# Nanobody variants against Toxin Doc

The target is Toxin Doc, from the Terrabacteria group: MIYLTLDELVHVAERTLGGKVEVRDYGLLEAAVARPRASVFGGDAYPDLKAKTAALLHSLARNHALVDGNKRLALAATIAFLGVNGRRLTFSNDEAYDFIIAVATGDLDDVAAIAARIRDSIEPR

The starting nanobody, numbered sequentially rather than by an antibody scheme: EVQLVESGGGLVQPGGSLRLSCAASGFTFSTYAMAWYRQAPGKGRELVAGITEVGVTSYADSVKGRFTISRDNAKNTLYLQMNSLRPEDTAVYYCAAIKYQLDSSGSWRTYWGQGTLVTVSS

Predicted structure:
């Protein structure tokens, strides 16, 4: 399991937003990047890649760490995290957009449900 | 505001059973990790059992096989089924909700209920 660092997440944001990254709260970015490896109750909170990816996506899409571009960062970071772990999304562009909107708006708010959608939509790269 | 209200505590004989409930409000219950902690007189607060928002459970060694944590996201309620109770289980039991935001110490932010007393005595 390869995890993104805060610096890597910021780099993903810079590439995605064309260098126009305005961070409202770096602590929220730090929490998002830490969540996939969260240890609560003395053990790993997220048992596999799909759950870890869902946790990252949920935090980035919902916590508003950036002034602008949170949804674009959430998608780009999801792709990057899956990619460094040998997976790719199989969504079409329209499917990816709809998925990110659903998470960001809270229509798809359950991390386990987000993980199930990711499980059904990834393949080896 | 986050509110956690425990109930179901009481006096029970050794070998008996109790079921604790924690009613949650003021937050999106399904997105929080939840736990039961306990504190015996003169001792520190210790983890009894935890359950994440994705269903991963953990138990203190002293309660494994006797206690079962569960959650009902539709009812915003956390449960602890306590079987084969022993006098050393006597404590105030606290519900905890864990938000995935870091506090100033770098730890996940935790909210606490007021507790419910469990006394195991003959």

All structures and outcomes here are computed, not measured, with each effect resting on how a prediction rates the interface.

Q: The binder's S58, in CDR2, rests against target F41 and hydrogen-bonds to its backbone. How would S58→Y change predicted engagement?

A: It weakens it greatly. Y58 still meets F41, but the hydrogen bond is gone, as are CDR3 contacts with target L28 and A31. In this setting, a ring seems a poor trade for serine's short polar link.

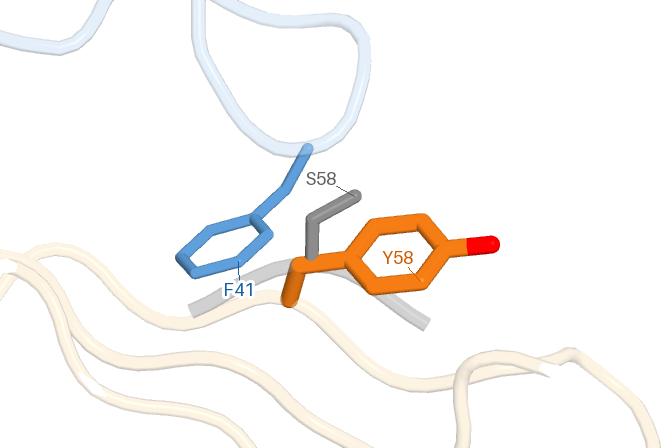
S58→Y beside target F41, with the old side chain gray, the new one orange and target residues blue. Throughout, dashed lines are the polar contacts of just the one model drawn; the description keeps to bonds found in a majority of the models.

Q: Should S58→L, which puts leucine at that same contact with F41, be considered a predicted gain in binding?

A: No, modelled binding falls sharply. The variant cannot be placed reliably on the target, so the cause is uncertain, though leucine also lacks serine's hydroxyl.

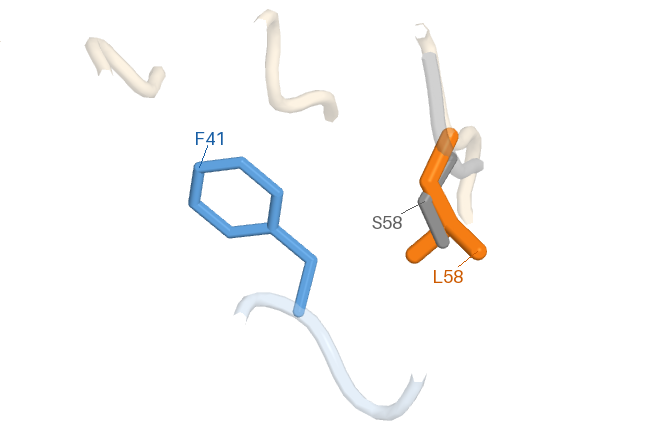
S58→L beside target F41.

Q: In CDR2, E53 forms a salt bridge with target R35, hydrogen-bonds to Y46 and touches V111, while V54 nestles against target Y46, V111 and A112. Is predicted binding lost with E53→Q plus V54→Y?

A: Yes, it declines steeply. Q53 holds no lasting contact, and Y54 lies against target P47 instead of valine's partners. The lost charge, the added bulk or both could be responsible.

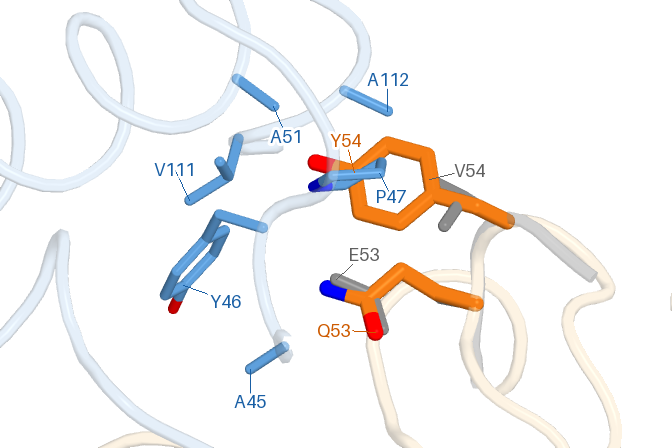
E53→Q and V54→Y, superimposed near target A45, Y46, P47, A51, V111 and A112.

Q: With V54→G alone, removing the side chain that meets Y46, V111 and A112, is modelled binding tightened or loosened?

A: Much loosened, by the look of it. G54 only grazes A112, and the binder's V56 parts from target P47. This largely nonpolar patch probably needs a side chain to fill it, and glycine may also make the loop floppier.

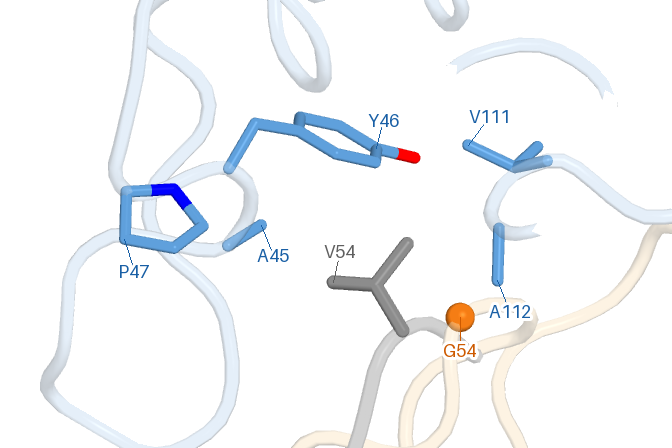
V54→G among target A45, Y46, P47, V111 and A112.

Q: T31, in CDR1, leans on target H58. What would T31→Q do to predicted engagement?

A: It weakens it. Q31 keeps H58 and adds a hydrogen bond to target D109, and the binder's S30 gains one to D110. In CDR3, Y100 picks up target A38 while Q101 leaves L28. These contacts do not readily explain the decline.

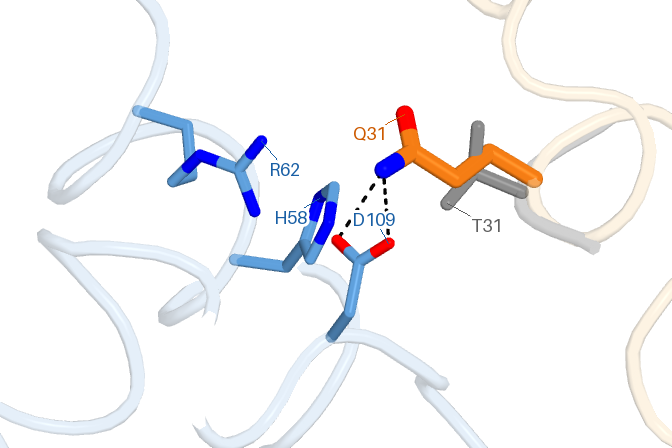
T31→Q near target H58, R62 and D109.

Q: CDR2's T52 sits against target F41 and A45, and S58 bonds to the F41 backbone. Does T52→D with S58→Y count as a predicted gain-of-binding variant?

A: No, it is expected to bind far less well, and no dependable pose emerges. S58→Y is already very costly alone, so aspartate's share is unknown.

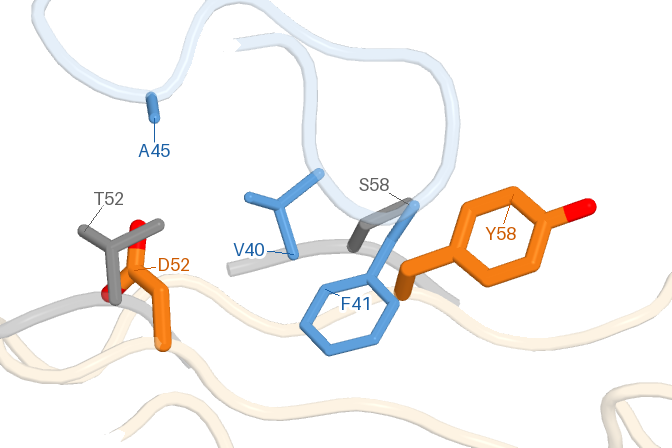
T52→D and S58→Y near target V40, F41 and A45.

Q: Is modelled binding lost with S58→I, which replaces the serine bonded to F41 with a branched hydrocarbon?

A: Yes, it declines. I58 touches F41 without the hydrogen bond. Tyrosine, leucine and isoleucine all trail serine in the starting design, suggesting that its small size or its backbone bond matters in this arrangement.

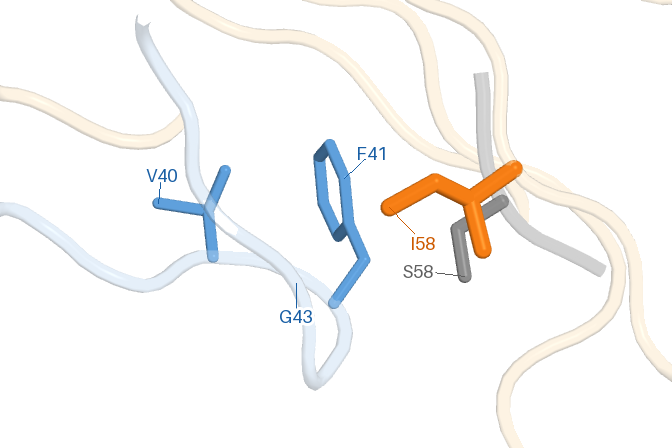
S58→I near target V40, F41 and G43.

Q: The binder's T31 touches target H58, G50 and I51 in CDR2 only brush F41, and E53 engages R35, Y46 and V111. With T31→N, G50→M, I51→D and E53→D together, is predicted binding tightened or loosened?

A: Tightened, it appears, and this variant replaces the start as the incumbent, the design that subsequent swaps build on. N31 hydrogen-bonds to target D109, M50 reaches V40, and D51 has no stable partner. D53 keeps the links to R35 and Y46 but leaves V111. Target F41 now meets the binder's A60 and parts from A33, A35 and T52. Methionine's added packing may help, but no single swap can take the credit.

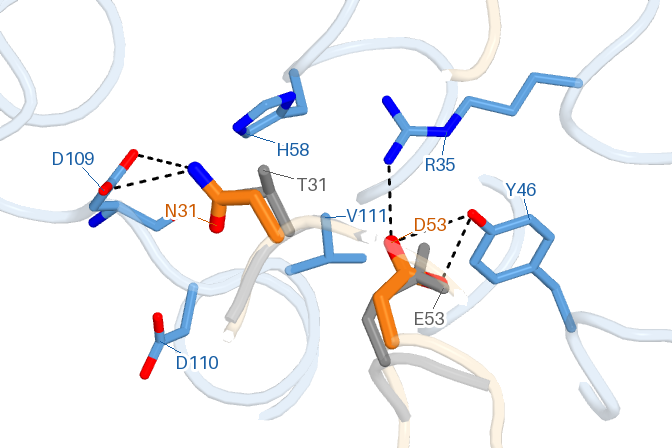
E53→D and T31→N near target R35, Y46, H58, D109, D110 and V111.

Q: In the incumbent, T52 touches only target A45. How would T52→I alter computed engagement?

A: It weakens it severely, leaving no trustworthy pose. Both residues branch near the backbone, so isoleucine's greater size or missing hydroxyl is a plausible cause.

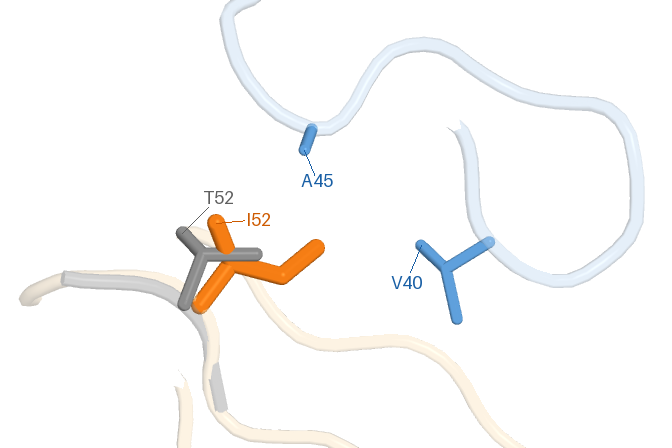
T52→I, superimposed near target V40 and A45.

Q: The binder's M50 lies against target V40, and T52 against A45. Should M50→G with T52→I be considered a gain in predicted binding?

A: No, it is a large loss, again without a reliable placement. Removing the nearby methionine side chain does not rescue isoleucine at 52.

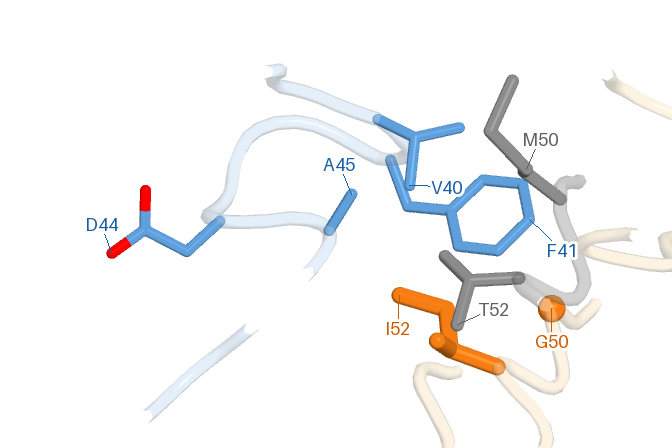
M50→G and T52→I near target V40, F41, D44 and A45.

Q: The binder's S30 and N31 hydrogen-bond to target D110 and D109 respectively, S58 now rests on V40 and F41, and Q101 touches L28. Is predicted binding lost with S30→R, N31→V, S58→Y and Q101→E?

A: No, it is roughly preserved, and the incumbent stays. R30 forms a salt bridge with D110, V31 lies against D109 and D110, and E101 keeps L28. Y58 retains both neighbors and hydrogen-bonds to the backbone of target D44. Tyrosine may be tolerable here because it adds a bond where serine no longer makes one, although the other swaps could be masking a cost.

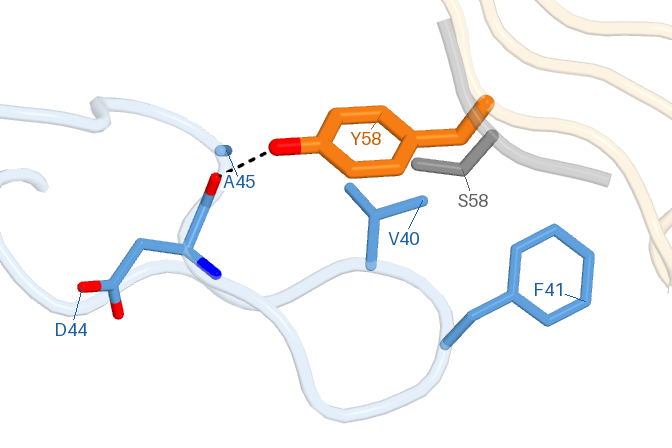
S58→Y near target V40, F41, D44 and A45.

Q: I98, in CDR3, has no consistent target contact in the incumbent. Does I98→A tighten or loosen modelled binding?

A: It tightens it greatly, and this variant becomes the incumbent. The pose shifts so that the binder's A98, A33 and A35 all meet target F41, with A33 also touching V40. The smaller side chain probably makes room for the phenyl ring to settle. The gain comes despite losing three binder-to-target links: L47's contact with F41, S30's hydrogen bond to D110 and D53's salt bridge with R35.

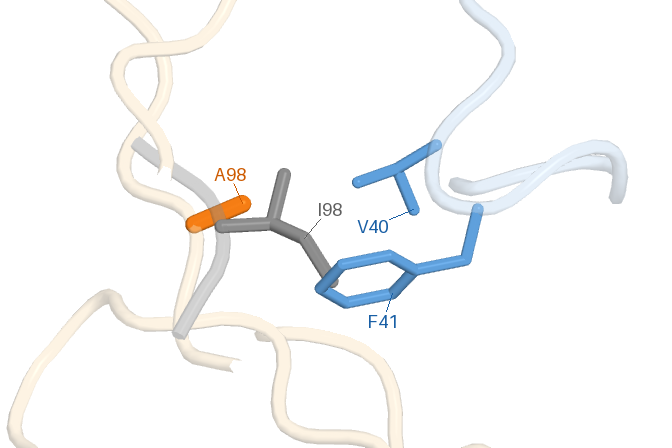
I98→A, superimposed near target V40 and F41.

Q: The binder's N31 still hydrogen-bonds to target D109. How would N31→T change predicted engagement?

A: It leaves it about the same, so N31 is kept. T31 rests against target D110 instead, with small rearrangements elsewhere. The bond to D109 appears dispensable.

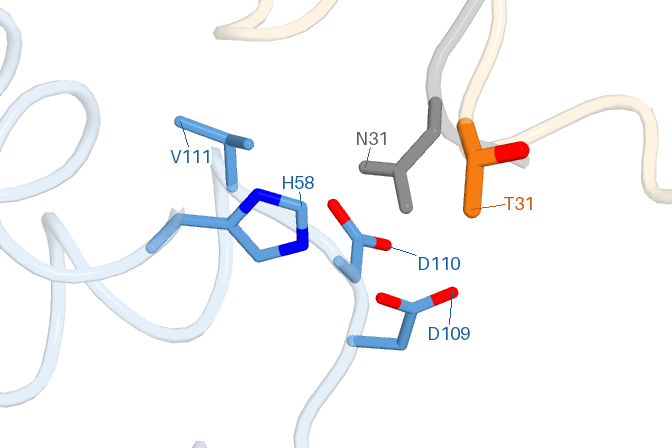
N31→T near target H58, D109, D110 and V111.

Q: The binder's M50 now presses against target F41 and G43, while D51 still lacks a steady partner. Is M50→G with D51→I a predicted gain-of-binding variant?

A: No, modelled binding drops. G50 scarcely reaches F41, and I51 finds no partner either. The binder's L47 and T110 pick up F41, but D53 and V54 both lose target Y46. Losing methionine's packing is a likely cause, though position 51 could act indirectly through the shape of the loop.

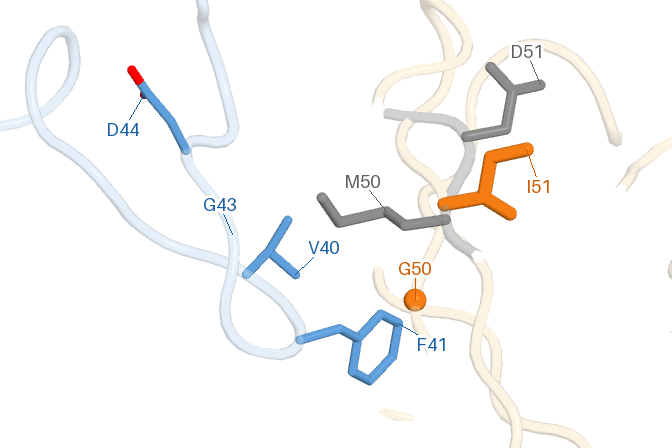
M50→G and D51→I near target V40, F41, G43 and D44.

Q: In CDR2, D53 touches and hydrogen-bonds to target Y46, and V56 leans on P47. Is computed binding lost with D53→E and V56→A?

A: No, it improves, and both swaps are kept. E53 holds Y46 and also reaches target V111, while A56 still meets P47. The binder's S30 regains its bond to D110, and V54 parts from Y46. Glutamate's extra reach may help, but neither swap is tested alone.

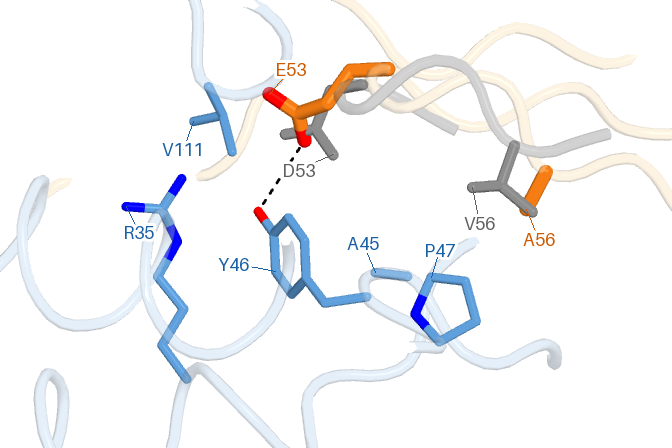
D53→E and V56→A near target R35, A45, Y46, P47 and V111.

Q: Which design ranks best overall?

A: That last variant, which is predicted to bind far better than the start. It carries T31→N, G50→M, I51→D, V56→A and I98→A, with position 53 back at glutamate.

Its sequence: EVQLVESGGGLVQPGGSLRLSCAASGFTFSNYAMAWYRQAPGKGRELVAMDTEVGATSYADSVKGRFTISRDNAKNTLYLQMNSLRPEDTAVYYCAAAKYQLDSSGSWRTYWGQGTLVTVSS

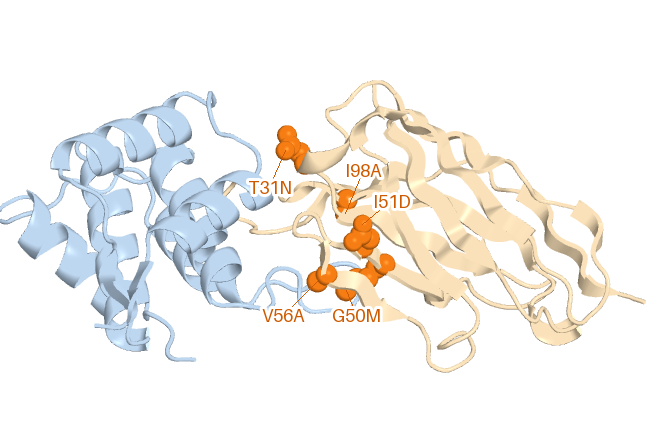
The final complex, with the target pale blue, the binder pale orange and side chains that differ from the start as orange spheres.

Q: What does this target want from a binder?

A: Above all, the predictions favor a roomy, nonpolar seat for target F41, lined by the binder's A33, A35, Y37, M50, A96 and A98. Alanine at 98 is the clearest lesson, since that swap alone brings a large predicted gain. Methionine at 50 is supported only in company with D51.

In CDR2, they favor threonine at 52 against target A45, an acidic residue at 53 bonding to Y46, and a compact hydrophobic residue at 54 against target A51, V111 and A112. Alanine at 56 is enough to meet P47. CDR3 completes the modelled interface with Y100 on target R35, L102 on H58 and S59, and W108 on V40, A45 and Y46, though no swap tests those three positions.

The predictions disfavor isoleucine at 52 or 98, glycine at 54, the pairing of Q53 with Y54, and bulky replacements at 58 while serine there bonds to the target backbone. Extra polar links from CDR1 to target D109 and D110 bring no dependable benefit, and a good fit around F41 appears to count for more.